# Designing a minibinder against a bacterial PhnB-like domain protein

The starting design was a 66-residue, two-helix minibinder set against a bacterial PhnB-like domain-containing protein. All structures were computed, and every verdict on binding is a prediction from a modeled interface score, not a measurement.

Target: MASIQQRIVSHLWFDKEAREAAEFYCSIFPDSSIASVTTVHDTPSGDCDVVSFSLFGQPFMAISAGPLFQFNEAISFMVLCDNQQQIDHYWAALSAVPEAEQCGWLKDKYGLSWQIVPTAMEEMMQSRDGASRQRMIQAHMQMKKLDIAELWKAYNAS

Starting binder: QDGAEPYYYFMLQMAAYAHELRKVRKEAKDKGLSKKELEKLEKKVYDKYLKKLSDYFERIDKLADQ

In silico complex, binder last:
């Protein structure tokens, strides 16, 4: 019994890699699976896969439709993490472009942008202790992958 | 207004900062800049965004104290 409560589908354009990418993402995130793969024959790009899948229970589609479009930072997926083990896991699994790594941002091997962010970050930024918050901000600005313990260490220094 | 606005400002500035760093690093690679030249460019970006954040949070802290 499928629910249609999620009526917005994240639809990703790939040159050739739609099935590979969907399988890749499904191997990384919980509550994730491939729903269907359909091959469309005789396109200008040859045979092209159309993949319906779910990440964290949210609906996605991916198509292999040739090199017309490329991902950029205007769209990114933010992954909210409860602890450092989750941050480390998603970072290690997803990050592929060292030059794109900063402040929790990464770019994967298909050029898609992600932000790996601790759920506690908002609470940290709401602190009324201005000096502590400033030190944490400076630590954050020097990080690629975010380190919760180092952020708190900077906050608590003094 | 509510407690979320400072967090959103911070996240927006970090995204912009990360993007400008990426551009500077690409320029350095394309032009063959030295490590020292790249560090100077990166520091300019860092100083720019640190000042934006510091000014913003100083301002909202003063408002909250009143």
């Amino acid at each position: 019994m499928a629910s249609i409560q999620q009526r917005i589908v994240s639809h990703l354009w790939f040159d050739k890699e739609a099935r590979e990418a969907a399988e890749f993402y499904c191997s990384i995130f919980p509550d994730s699976s491939i729903a269907s793969v359909t091959t469309v024959h005789d396109t200008p790009s040859g045979d092209c896969d159309v993949v319906s899948f779910s990440l964290f229970g949210q609906p996605f589609m991916a198509i292999s439709a040739g090199p017309l479009f490329q991902f950029n930072e205007a769209i990114s997926f933010m992954v909210l993490c409860d602890n450092q083990q989750q941050i480390d896991h998603y970072w290690a699994a997803l990050s592929a472009v060292p030059e794109a790594e900063q402040c929790g941002w990464l770019k994967d091997k298909y050029g898609l942008s992600w932000q790996i962010v601790p759920t506690a970050m908002e609470e940290m930024m709401q602190s009324r202790d201005g000096a502590s918050r400033q030190r944490m901000i400076q630590a954050h600005m020097q990080m690629k992958k975010l380190d919760i313990a180092e952020l708190w260490k900077a906050y608590n220094a003094s | 207004q509510d407690g979320a606005e400072p967090y959103y400002y911070f996240m927006l500035q970090m995204a912009a900062y990360a993007h400008e760093l990426r551009k500077v690093r690409k320029e350095a690679k394309d032009k063959g800049l030295s490590k020292k030249e790249l560090e100077k460019l990166e520091k300019k970006v860092y100083d720019k965004y640190l000042k934006k954040l510091s000014d913003y949070f100083e301002r909202i802290d003063k408002l909250a104290d009143q």

On binder helix 1, Tyr7, Phe10, Met14 and Tyr17 covered a largely nonpolar target surface including Met121, Met125, Ile137 and Met141. Further along, the helix crossed target Trp105 and reached Gln102 and Glu73. Helix 2 followed the target helix running from Arg133 to Met141.

Each round applied swaps to the current lead, initially this design. Swaps came in pairs, so their individual effects are inferred. Below, residues numbered up to 66 are the binder's, and higher numbers are the target's.

## Round 1: A15G+F57N

Ala15 rested on target Trp105, and Phe57 on Arg133 and Ile137. The variant scored level with the starting design, which stayed the lead. Gly15 only grazed Trp105, while Asn57 hydrogen-bonded to Arg133, Gln134 and the Gly130 backbone. The new bonds may have offset lost nonpolar contact.

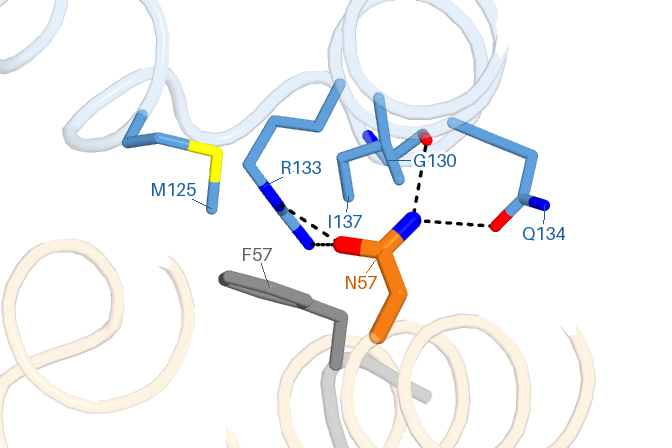
F57N near target Met125, Gly130, Arg133, Gln134 and Ile137, with the old side chain gray, the new one orange and target residues blue. Throughout, dashed lines are the polar contacts of just the one model drawn; the text goes by what most predictions agree on, which may be fewer bonds.

## Round 2: H19N+R22Y

His19 had no lasting target contact. Arg22 formed a salt bridge with Glu73 but sat near the positive Lys107. This pair was predicted to bind better and became the current lead.

Asn19 reached Glu73 and Trp105, Tyr22 spread across Glu73, Glu99, Ala100 and Lys107, and Arg25 gained a hydrogen bond to the Glu101 backbone. A neutral ring plausibly suited this patch of mixed charge, covering it without repelling Lys107.

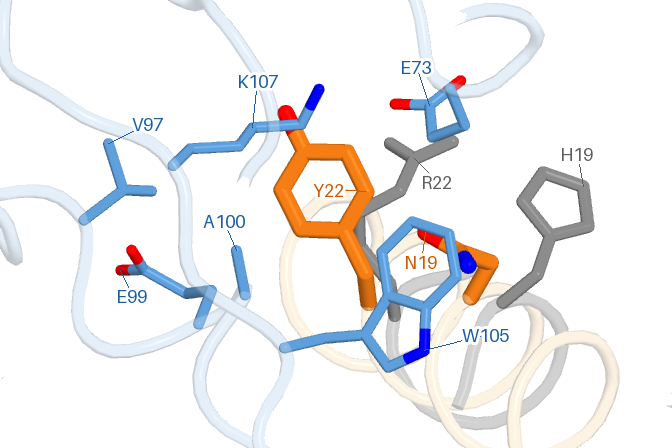
R22Y and H19N near target Glu73, Glu99, Ala100, Trp105 and Lys107.

## Round 3: L21Y+K29R

Leu21 lay against target Gln102, and Lys29 formed a salt bridge with Glu99. The result was a poorer predicted binder. Both replacements kept those partners, but Arg25 now sat near Lys144. Repulsion there may have contributed, though the contacts offered little else to explain the drop.

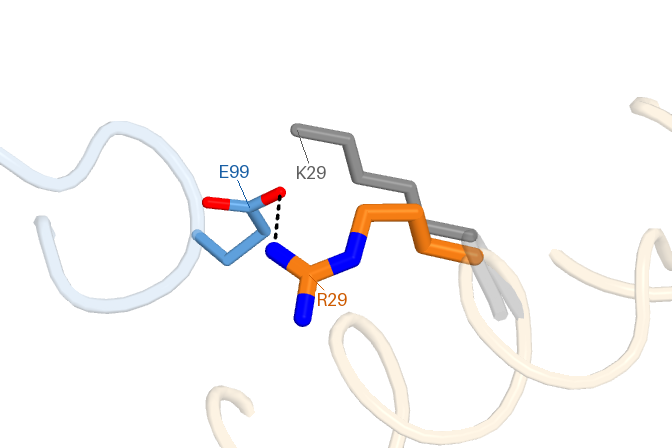
K29R beside target Glu99.

## Round 4: Y7H+F57Y

Tyr7 touched target Met121, Glu122 and Met125, while Phe57 met Met125, Arg133 and Ile137. The design scored below the current lead. Tyr57 kept the same neighbors, but His7 lost Met125, suggesting that a smaller, more polar ring covered the methionines less well.

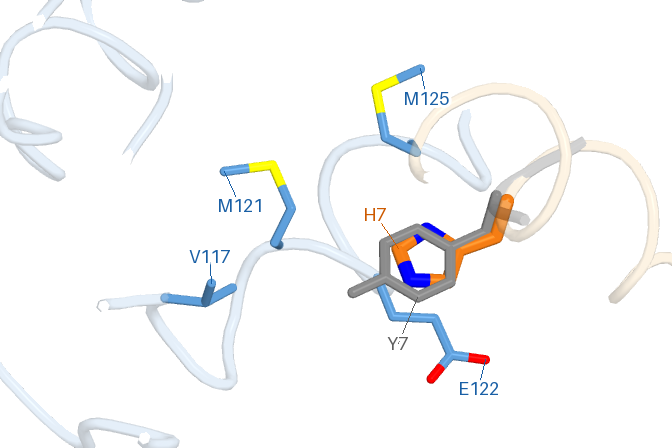
Y7H near target Met121, Glu122 and Met125.

## Round 5: Y22K+L50A

Tyr22 covered the patch around target Glu73, and Leu50 contacted Gln138 and Met141. Predicted binding was far worse. Lys22 bridged to Glu73 but put a positive charge back near Lys107. Ala50 lost Gln138, and the Leu53–Ile137 contact and Ser54–Gln134 hydrogen bond also vanished, so both helices probably suffered.

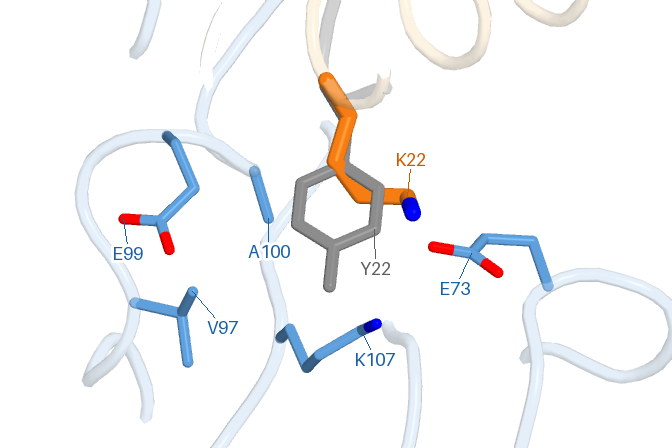
Y22K near target Glu73, Glu99, Ala100 and Lys107.

## Round 6: D2A+S54L

Asp2 did not engage the target, whereas Ser54 hydrogen-bonded to Gln134. The score was about the same, and the lead stood. Ala2 also stayed free, and Leu54 leaned on Gln134, perhaps making up for the hydrogen bond with surface contact.

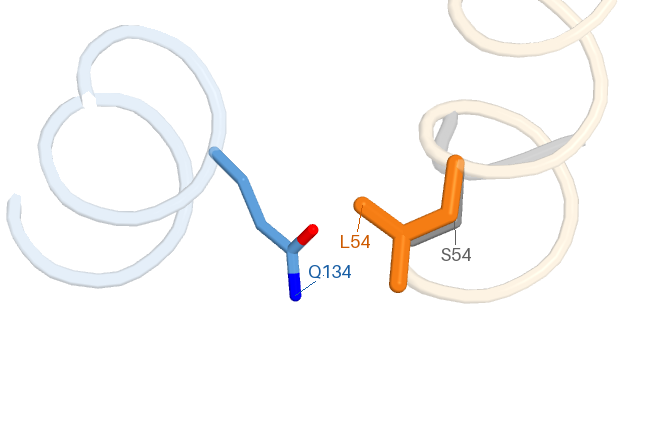
S54L beside target Gln134.

## Round 7: A15R+Y22I

Ala15 faced target Trp105, and Tyr22 spanned Glu73, Glu99, Ala100 and Lys107. By the score, this variant was far inferior. Ile22 reached only Ala100. Arg15 still met Trp105, but Asn19 lost its contacts and Arg25 left Glu99. Isoleucine was probably too short to replace the ring, and arginine may have crowded the tryptophan.

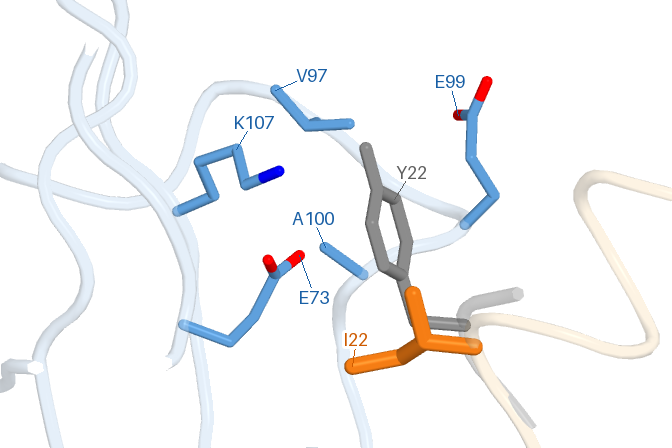
Y22I near target Glu73, Glu99, Ala100 and Lys107.

## Round 8: N19L+A64D

Asn19 touched target Glu73 and Trp105, while Ala64 had no regular partner in the current lead. Predicted binding was essentially unchanged, so neither swap was kept. Leu19 held the same contacts and Asp64 made none, suggesting that position 19 did not depend on an amide.

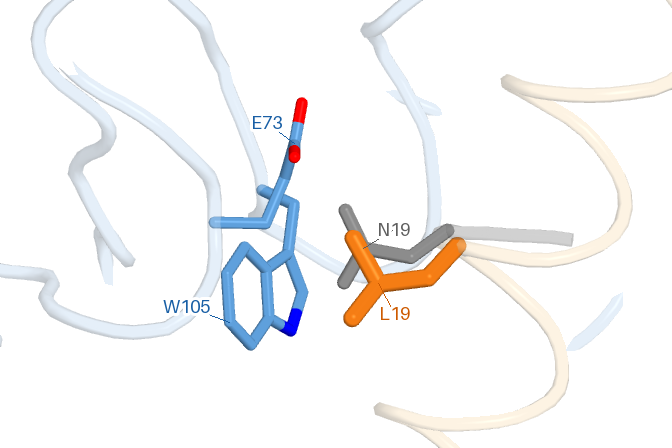
N19L beside target Glu73 and Trp105.

## Round 9: A15G+F57N

The round 1 swaps were now applied to the design carrying H19N+R22Y, where Ala15 touched target Trp105 and Phe57 touched Met125, Arg133 and Ile137. They were computed to be favorable and were carried forward as the current lead.

Gly15 hardly met Trp105. Asn57 hydrogen-bonded to Arg133, Gln134 and the Gly130 backbone, this time retaining Ile137. Asp61 also bonded to the Gly130 backbone and Met14 gained Ile137, although Phe10 and Tyr17 lost some contacts. A small amide apparently suited this polar site, but why the outcome differed from round 1 remained uncertain.

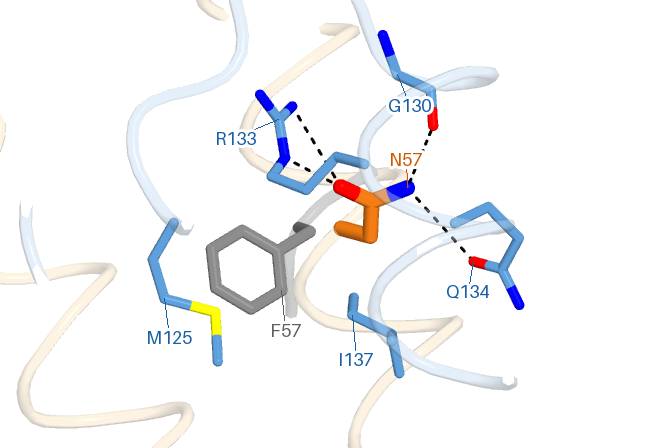
F57N near target Met125, Gly130, Arg133, Gln134 and Ile137.

## Round 10: M14S+N19M

Met14 nestled among target Cys103, Ile137, His140 and Met141, and Asn19 adjoined Glu73 and Trp105. The pair scored on a par with the current lead and was not adopted. Met19 preserved its position's contacts, but Ser14 kept only Cys103. Phe10 picked up Met121, Met136 and His140, possibly compensating.

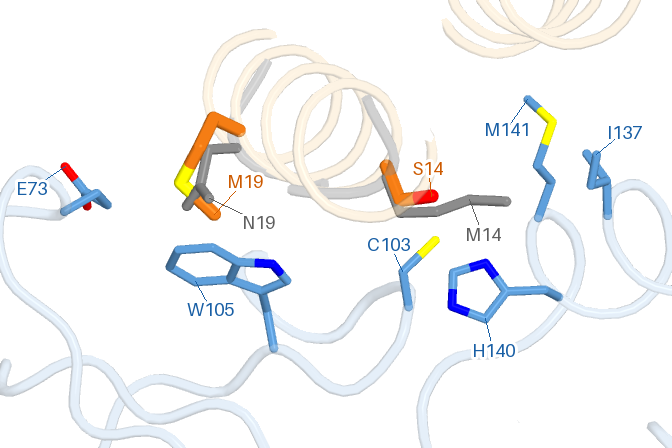
M14S and N19M near target Glu73, Cys103, Trp105, Ile137, His140 and Met141.

## Round 11: L21E+N57Q

Leu21 touched target Gln102, and Asn57 bonded to Gly130, Arg133 and Gln134. The variant was predicted to bind worse. Glu21 had no stable partner, Gln57 hydrogen-bonded only to Arg133, and Asp61 lost its Gly130 bond. Glutamine's extra methylene may have misplaced the amide, while glutamate may have favored solvent.

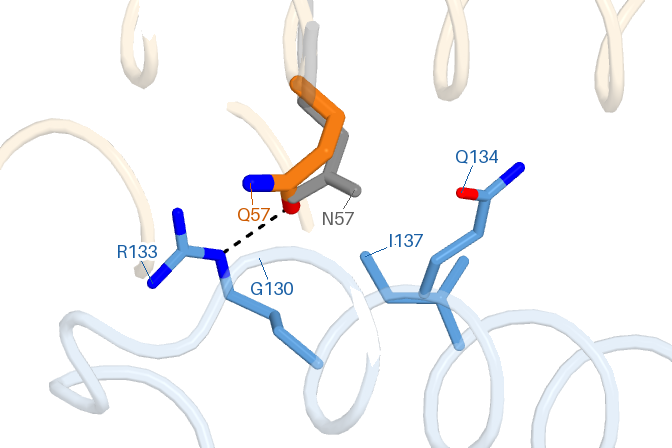
N57Q near target Gly130, Arg133, Gln134 and Ile137.

## Round 12: Y17H+Y49H

Tyr17 lay across target Gln102, Cys103 and Met141, while Tyr49 only brushed Met141. The two histidines gave a poorer predicted binder. His49 remained marginal. His17 bonded to the Met141 backbone but lost Gln102 and Cys103, and Arg25 approached Lys144. Reduced ring coverage and charge repulsion may have outweighed new contacts between Tyr46 and Gln142.

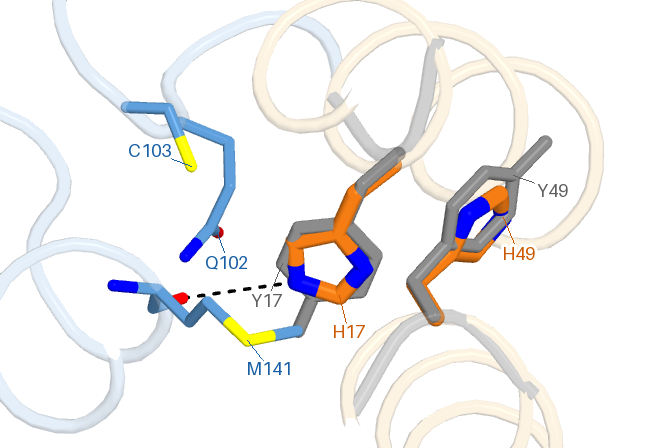
Y17H and Y49H near target Gln102, Cys103 and Met141.

## Round 13: L50T+N57Q

Leu50 sat against target Gln138 and Met141, and Asn57 bonded to Gly130, Arg133 and Gln134. These swaps were computed to be unfavorable. Thr50 scarcely reached Met141, and Gln57 again bonded only to Arg133. The Ser54–Gln134 and Asp61–Gly130 bonds disappeared too, consistent with a looser helix 2.

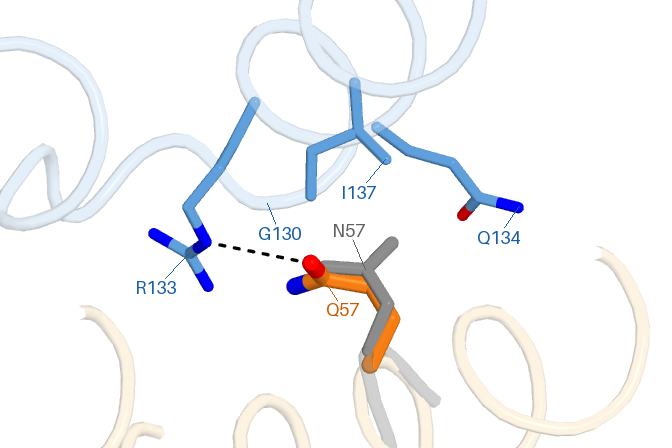
N57Q near target Gly130, Arg133, Gln134 and Ile137.

## Round 14: Y22R+N57L

Tyr22 covered target Glu73, Glu99, Ala100 and Lys107, while Asn57 held its hydrogen bonds around Arg133. The score fell below the current lead's. Arg22 restored both the Glu73 salt bridge and the likely repulsion from Lys107, and Asn19 lost its contacts. Leu57 touched Met125 and Arg133, but its side chain could not hydrogen-bond. Either change could have been costly.

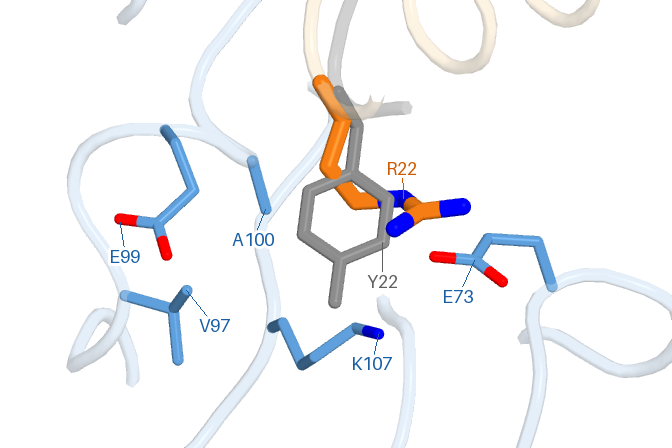
Y22R near target Glu73, Glu99, Ala100 and Lys107.

## Round 15: Y7D+L50K

Tyr7 rested on target Met121, Glu122 and Met125, and Leu50 on Gln138 and Met141. This combination was inferior by the score. Asp7 made only glancing contact with Met125, Lys50 kept just Met141, and the Met11–Val117 and Ser54–Gln134 contacts were lost. Charged side chains likely suited these methionine-bearing surfaces poorly.

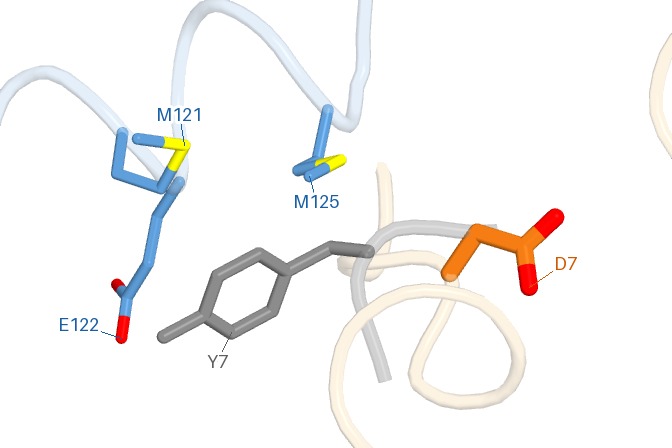
Y7D near target Met121, Glu122 and Met125.

## Round 16: R25N+D61W

Arg25 touched target Glu99 and hydrogen-bonded to Gln102 and the Glu101 backbone. Asp61 formed a salt bridge with Arg133 and bonded to the Gly130 backbone. The design was predicted to bind far worse. Asn25 merely touched Glu99, and Trp61 only Gly130. Stripping polar anchors from both helices was the likely cause.

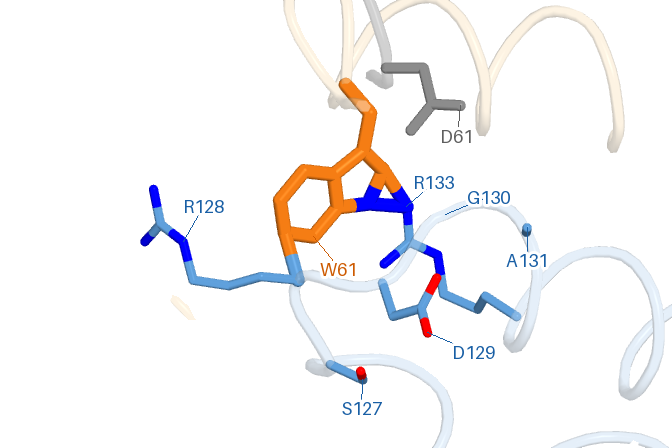
D61W near target Arg128, Asp129, Gly130 and Arg133.

## The final design: A15G+H19N+R22Y+F57N

The round 9 design was the best overall. It scored far above the start, and its interface was predicted with confidence.

Final binder: QDGAEPYYYFMLQMGAYANELYKVRKEAKDKGLSKKELEKLEKKVYDKYLKKLSDYNERIDKLADQ

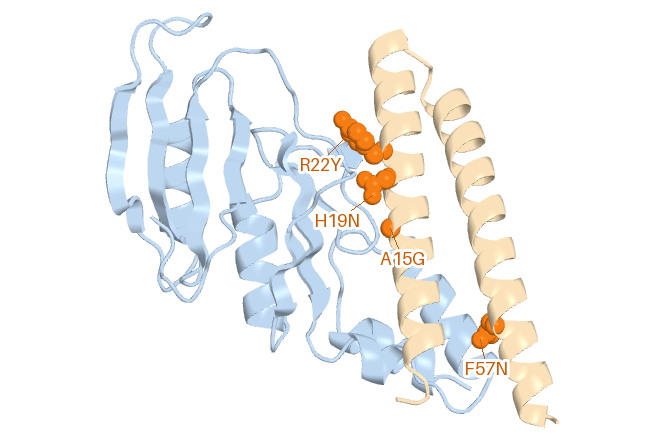
The final complex, with the target pale blue, the binder pale orange and side chains that differ from the start as orange spheres.

## What the predictions favored against this target

On helix 1, the predictions favored tyrosine at binder position 7 over target Met121 and Met125, at 17 beside Cys103 and Met141, and at 22 across the Glu73–Lys107 patch. They also favored leucine at 21 against Gln102, a long hydrogen-bond donor like Arg25 reaching Glu101 and Gln102, and a small residue at 15 facing Trp105.

On helix 2, they favored Leu50 against Gln138 and Met141, followed by short polar side chains, Asn57 and Asp61, around Gly130 and Arg133. Positions 2, 14, 19, 54 and 64 tolerated the substitutions tried.

With the caveat that no swap was tested alone, the predictions argued against positive charge or isoleucine at 22, smaller polar residues at 7 and 17, small or charged residues at 50, glutamine or leucine in place of Asn57, and giving up the polar anchors at 25 and 61.